Q: A leucine sits in a loop of the target, a DUF1499 domain-containing protein from Hirschia, and a nanobody is modelled against it. What lies ahead?

Target: MLNLKTMTLPKTPNTYLLAPEGYCQNAQPNGAAPVYAGKTPAQLKVEFVRAIENESRLSVLEDEEFCMELRQRTPLVGWPDYISVCFLEADEGGSTLAIYSRSKYGRKDFGVNRKRIERWLDLLGNKS

Starting nanobody: QVQLQESGGGLVQAGGSLRLSCAASGNIPRIEEWGWYRQAPGKERELVAGINSDGDIAYADSVKGRFTISRDNAKNTVYLQMNSLKPEDTAVYYCAVAFYSGLDGPDYKFYWGQGTQVTVSS

A: A series of mutants, each compared with the reference, meaning the best design so far. All structures and binding changes are computed, not measured. Numbering is sequential along each chain, not an antibody scheme.

Q: The binder's Glu33, in CDR1, hydrogen-bonds to target Thr74 and the backbone of Leu76 and Val77. Does Glu33Trp improve binding?

A: No, predicted binding is far worse, with no reliable pose. Tryptophan cannot accept those hydrogen bonds and may be too bulky.

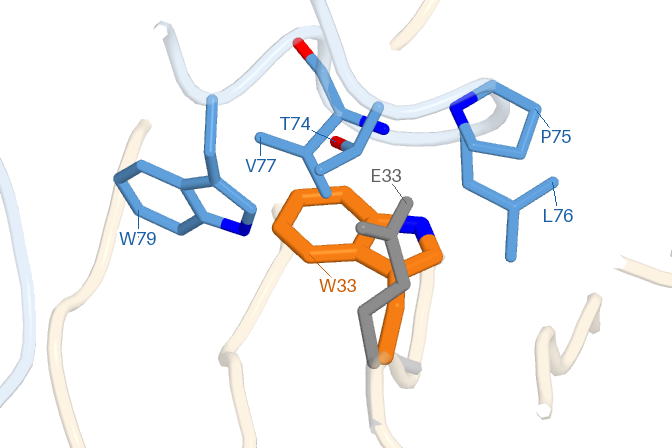
Glu33Trp laid onto the reference pose near target Thr74, Leu76 and Val77, with the old side chain gray, the new orange and target residues blue. Throughout, dashed lines are the polar contacts of just the one model drawn; the text follows the consensus of the predictions, so the two can differ.

Q: The binder's Trp34 grazes target Val77, while Asp54, in CDR2, hydrogen-bonds to the backbone of target Arg107 and Lys108. Would Trp34Phe with Asp54Leu be a step backward?

A: Yes, modelled binding worsens and the placement becomes uncertain. Leucine's side chain cannot hydrogen-bond, though the change at 34 may also matter.

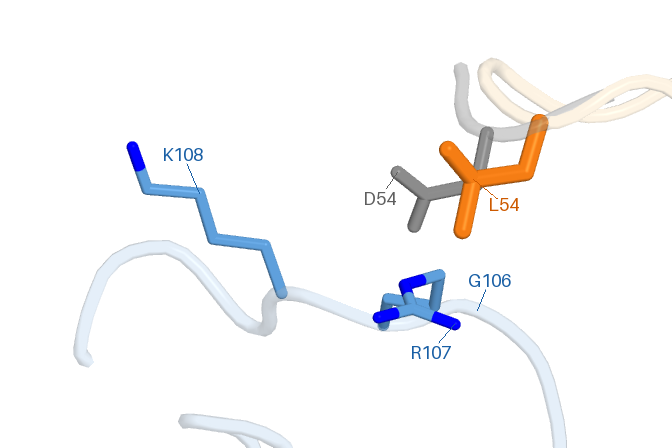
Asp54Leu beside target Gly106, Arg107 and Lys108.

Q: Besides Glu33, the binder's Phe110, in CDR3, meets that first loop, resting on target Pro75 and Leu76. Would Glu33His with Phe110His improve on the reference?

A: No, it is a large predicted setback, without a trustworthy pose. Histidine probably replaces neither the carboxylate nor the hydrophobic ring well, but the effects cannot be separated.

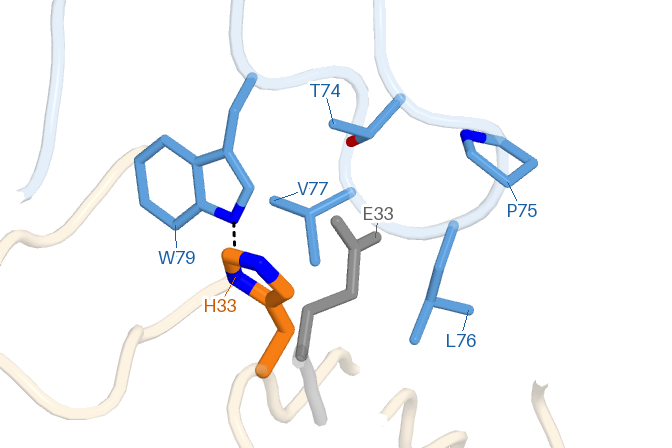
Glu33His beside target Thr74, Leu76 and Val77.

Q: The binder's Ala58 lies against target Trp79, and Ala98 against Leu76. Ala58Pro with Ala98Leu: keep or toss?

A: Toss; computed binding falls sharply and no convincing complex forms. Proline could distort the binder's strand, or leucine could crowd its neighbors.

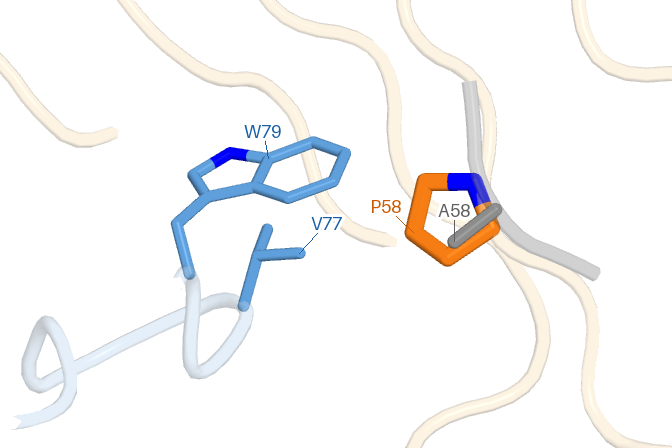
Ala58Pro near target Val77 and Trp79.

Q: The binder's Asp56 touches target Trp79 and Tyr105 and hydrogen-bonds to the Gly106 backbone. Could Asp56Asn, with Ala98Lys beside target Leu76, weaken the interaction?

A: Yes, weakening is predicted, and the pose is doubtful. Burying lysine against leucine may be costly, as may losing the aspartate's charge.

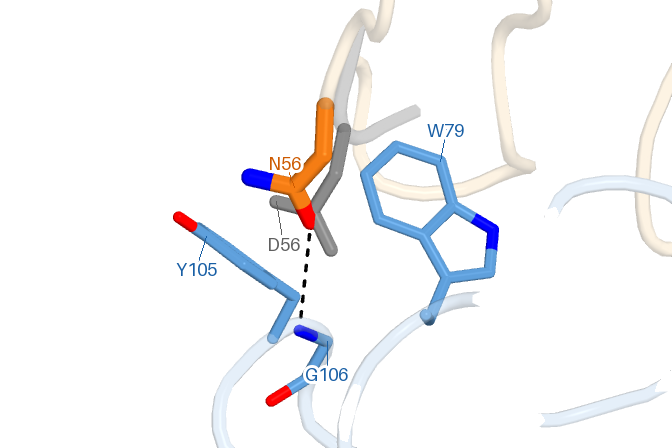
Asp56Asn near target Trp79, Tyr105 and Gly106.

Q: In CDR3, Ala96 contacts target Leu76 and Tyr100 contacts target Val112. Which way does binding move with Ala96Tyr and Tyr100Glu?

A: Steeply downward in the prediction, with no settled pose. Tyrosine may take the space Leu76 needs, and glutamate is a poor partner for valine.

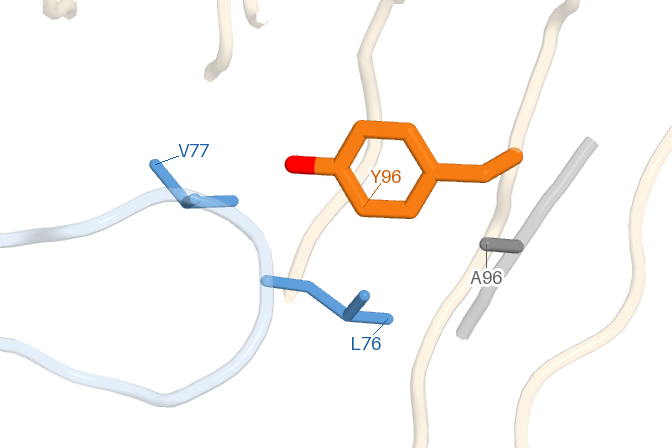
Ala96Tyr beside target Leu76 and Val77.

Q: The binder's Gly50 only brushes target Val77 and Trp79. Does Gly50Ile make it bind better?

A: No, it is expected to bind far worse, and cannot be placed confidently. This lone replacement suggests that glycine leaves room the target needs.

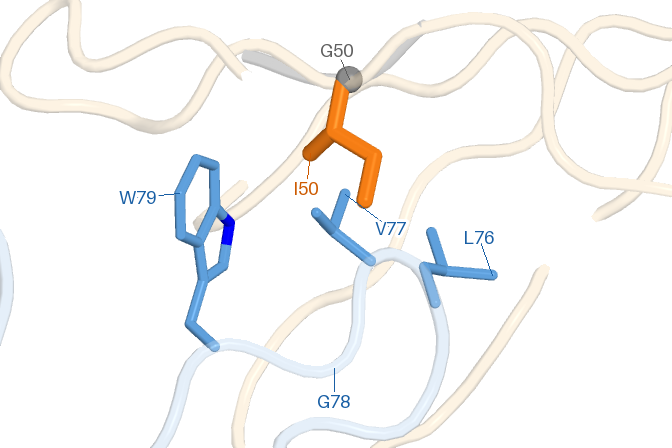
Gly50Ile laid onto the reference pose near target Val77, Gly78 and Trp79.

Q: The binder's Ala98 meets target Leu76, and Leu103 grazes Lys115. Would Ala98Thr with Leu103Pro set it back?

A: Yes, predicted binding worsens. Both new residues keep those contacts, but binder Asp54 loses its hydrogen bond to target Lys108, and binder Pro106 leaves Arg116. Proline may reshape CDR3, though threonine could contribute.

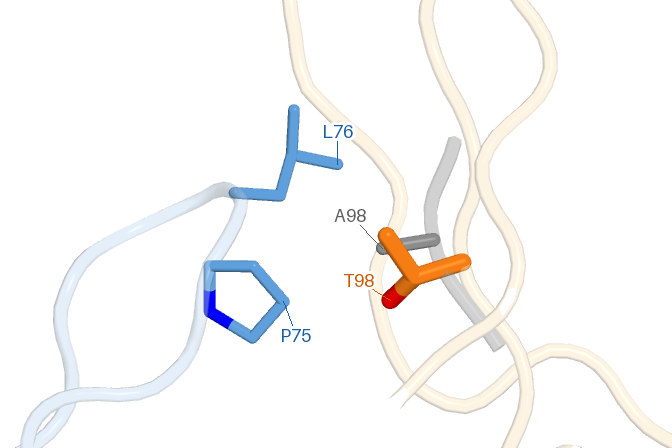
Ala98Thr beside target Pro75 and Leu76.

Q: The binder's Ala98 and Phe110 both touch target Leu76, the latter also Pro75. Would Ala98Leu with Phe110Leu be an upgrade?

A: Yes, a predicted improvement, and this becomes the reference. Leu98 reaches both Pro75 and Leu76 and Leu110 stays on Leu76, although Glu33 loses its hydrogen bond to that residue's backbone. Growing one side chain while trimming its neighbor plausibly gives a closer hydrophobic fit.

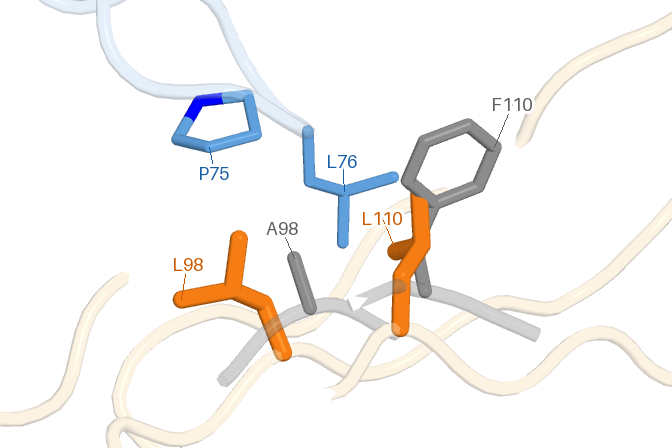
Ala98Leu and Phe110Leu against target Pro75 and Leu76.

Q: Now the binder's Tyr108 rests on target Pro75, and Leu110 on Leu76. Keep or toss Tyr108Arg with Leu110Phe?

A: Toss; modelled binding is much worse. Arg108 touches target Pro75 and Val112, while the restored phenylalanine meets Pro75 instead of Leu76. Both mutants pairing Leu98 with Phe110 fare badly, hinting at crowding, but each carries another replacement.

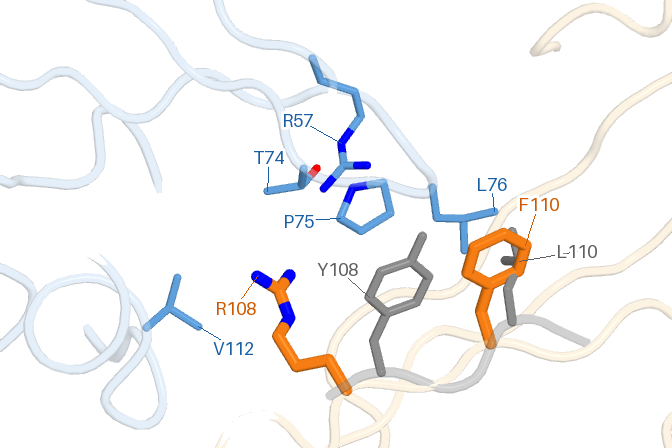
Tyr108Arg and Leu110Phe near target Arg57, Pro75, Leu76 and Val112.

Q: The binder's Glu32 lies on the target's own Phe110, and Tyr100 on target Val112. Could Glu32Arg with Tyr100Met weaken binding?

A: Unlikely; it is predicted to strengthen it, so both carry forward. Arg32 keeps the contact with target Phe110, Met100 touches both that ring and Val112, and Glu33 nestles against Thr74. Arginine can lie along an aromatic face and flexible methionine suits a hydrophobic patch, so either may be responsible.

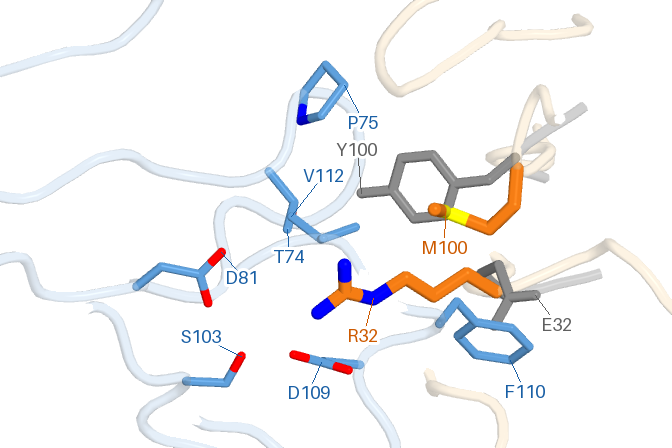
Glu32Arg and Tyr100Met near target Asp81, Phe110 and Val112.

Q: The binder's Glu33 hydrogen-bonds to target Thr74 and the Val77 backbone, and Gly50 skims Val77 and Trp79. Where does binding go with Glu33Ile and Gly50Ile?

A: Far downward, computationally, with no dependable pose. Gly50Ile alone was already damaging, so this says little about isoleucine at 33.

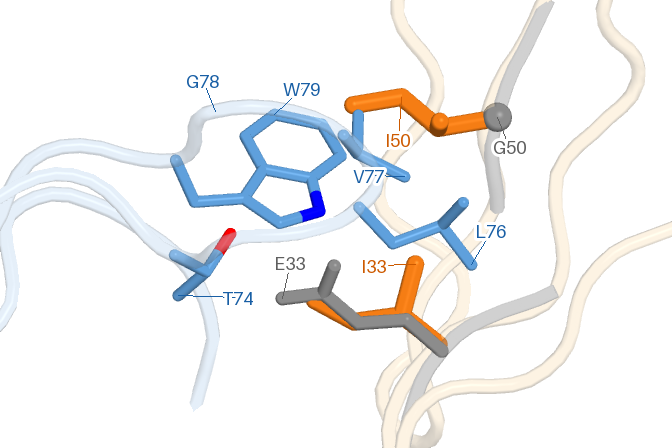
Glu33Ile and Gly50Ile laid onto the reference pose near target Thr74, Val77 and Trp79.

Q: The binder's Glu33 and Ala58 both touch target Trp79. Does Glu33His with Ala58Ile help binding?

A: No, predicted binding drops heavily and the pose is again uncertain. Every mutant lacking Glu33 fares this way, which points to its hydrogen bonds, although isoleucine may also crowd Trp79.

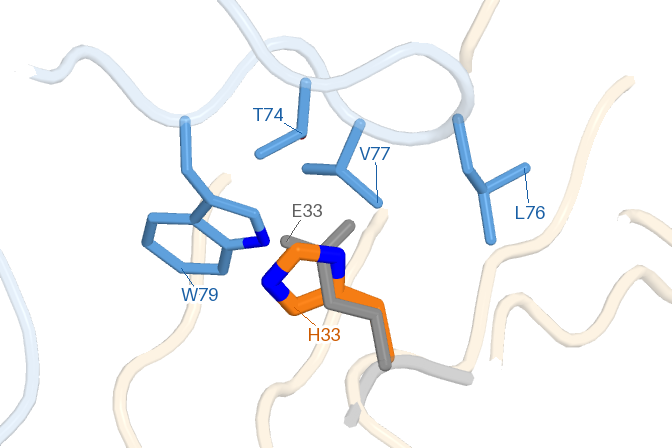
Glu33His near target Thr74, Val77 and Trp79.

Q: The binder's Pro29, in CDR1, has no consistent contact with the target. Would Pro29Ser be a step backward?

A: No, a predicted step forward, and the new reference. Ser29 only grazes target Lys108 and Phe110. Elsewhere, binder Tyr108 gains a hydrogen bond to Arg57, Asn52 meets Trp79, and Asp56 shifts from Trp79 to Tyr105. The effect seems indirect, perhaps through a more flexible CDR1.

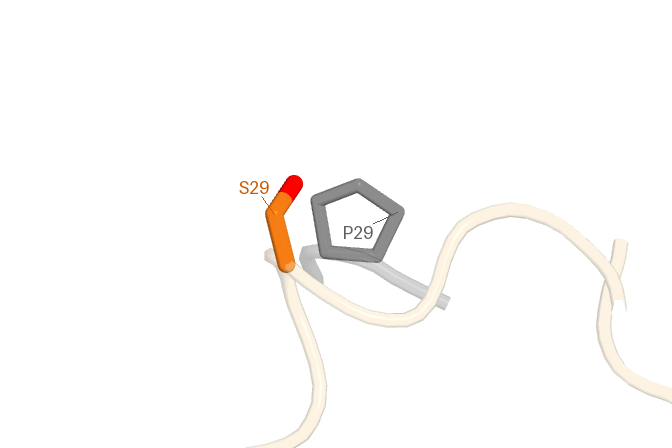
Pro29Ser, with no target residue close enough to be drawn.

Q: The binder's Ala58 sits on target Trp79, and Gly105, in CDR3, skims the stretch from target Phe110 to Lys115. Would Ala58Pro with Gly105Ile beat the reference?

A: No, it is a modelled setback. Pro58 touches Val77 and Trp79, while Ile105 just reaches Arg119. Binder Arg32 gains a hydrogen bond to Ser103 and Asp107 a salt bridge to Lys115, but Asp54 loses its bond to the Lys108 backbone. Either replacement may strain the binder's backbone; added contacts alone do not ensure a better prediction.

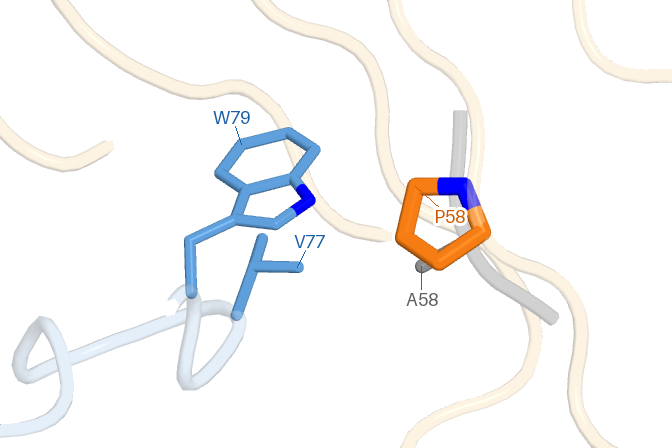
Ala58Pro against target Val77 and Trp79.

Q: The binder's Ile51, in CDR2, makes only glancing contact with target Trp79. Ile51Asn: keep or toss?

A: Either; predicted binding is about the same, so the reference stands. Asn51 is just as peripheral, which probably explains this, and Asp56 regains Trp79 without evident benefit.

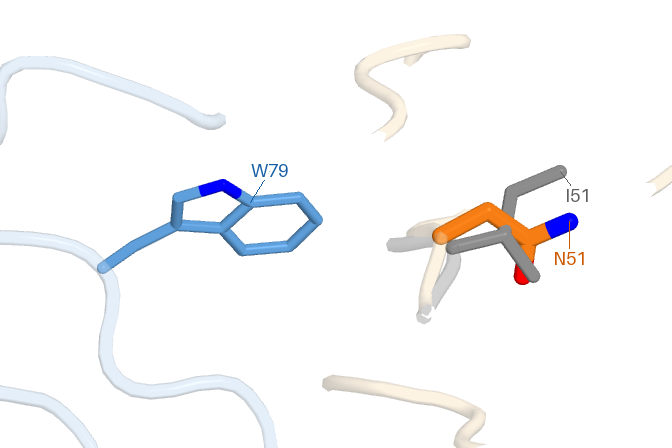
Ile51Asn near target Trp79.

Q: Which design comes out best overall?

A: The one carrying Pro29Ser, Glu32Arg, Ala98Leu, Tyr100Met and Phe110Leu. It is predicted to bind far better than the start, with a confidently modelled interface.

Final nanobody: QVQLQESGGGLVQAGGSLRLSCAASGNISRIREWGWYRQAPGKERELVAGINSDGDIAYADSVKGRFTISRDNAKNTVYLQMNSLKPEDTAVYYCAVLFMSGLDGPDYKLYWGQGTQVTVSS

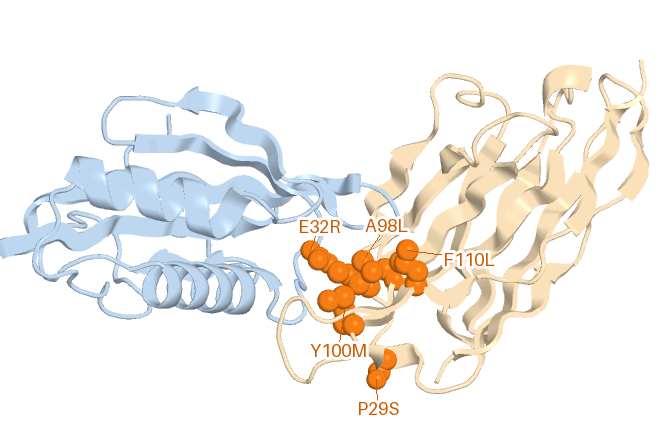
The final complex, target pale blue and binder pale orange, with side chains that differ from the start as orange spheres.

Q: What does this target want from a binder?

A: The predictions favor a fitted hydrophobic pocket for target Leu76, built from binder Tyr37, Ala96, Leu98, Leu110 and Trp112, with Leu47 covering Val77. They favor carboxylates as hydrogen-bond acceptors: binder Glu33 for target Thr74 and the Val77 backbone, and Asp54 and Asp56 for the backbone from Gly106 to Lys108.

At the edges, the best model has binder Arg32 and Met100 on target Phe110, Tyr108 bridging Pro75 and Arg57, and Asp104 in a salt bridge with Arg114. Serine is preferred to proline at binder position 29.

The predictions discourage replacing Glu33 or filling the space at Gly50. Less certainly, since these replacements came in pairs, they disfavor enlarging Ala58 or Ala96, placing a polar residue at 98, and combining Leu98 with phenylalanine at binder position 110.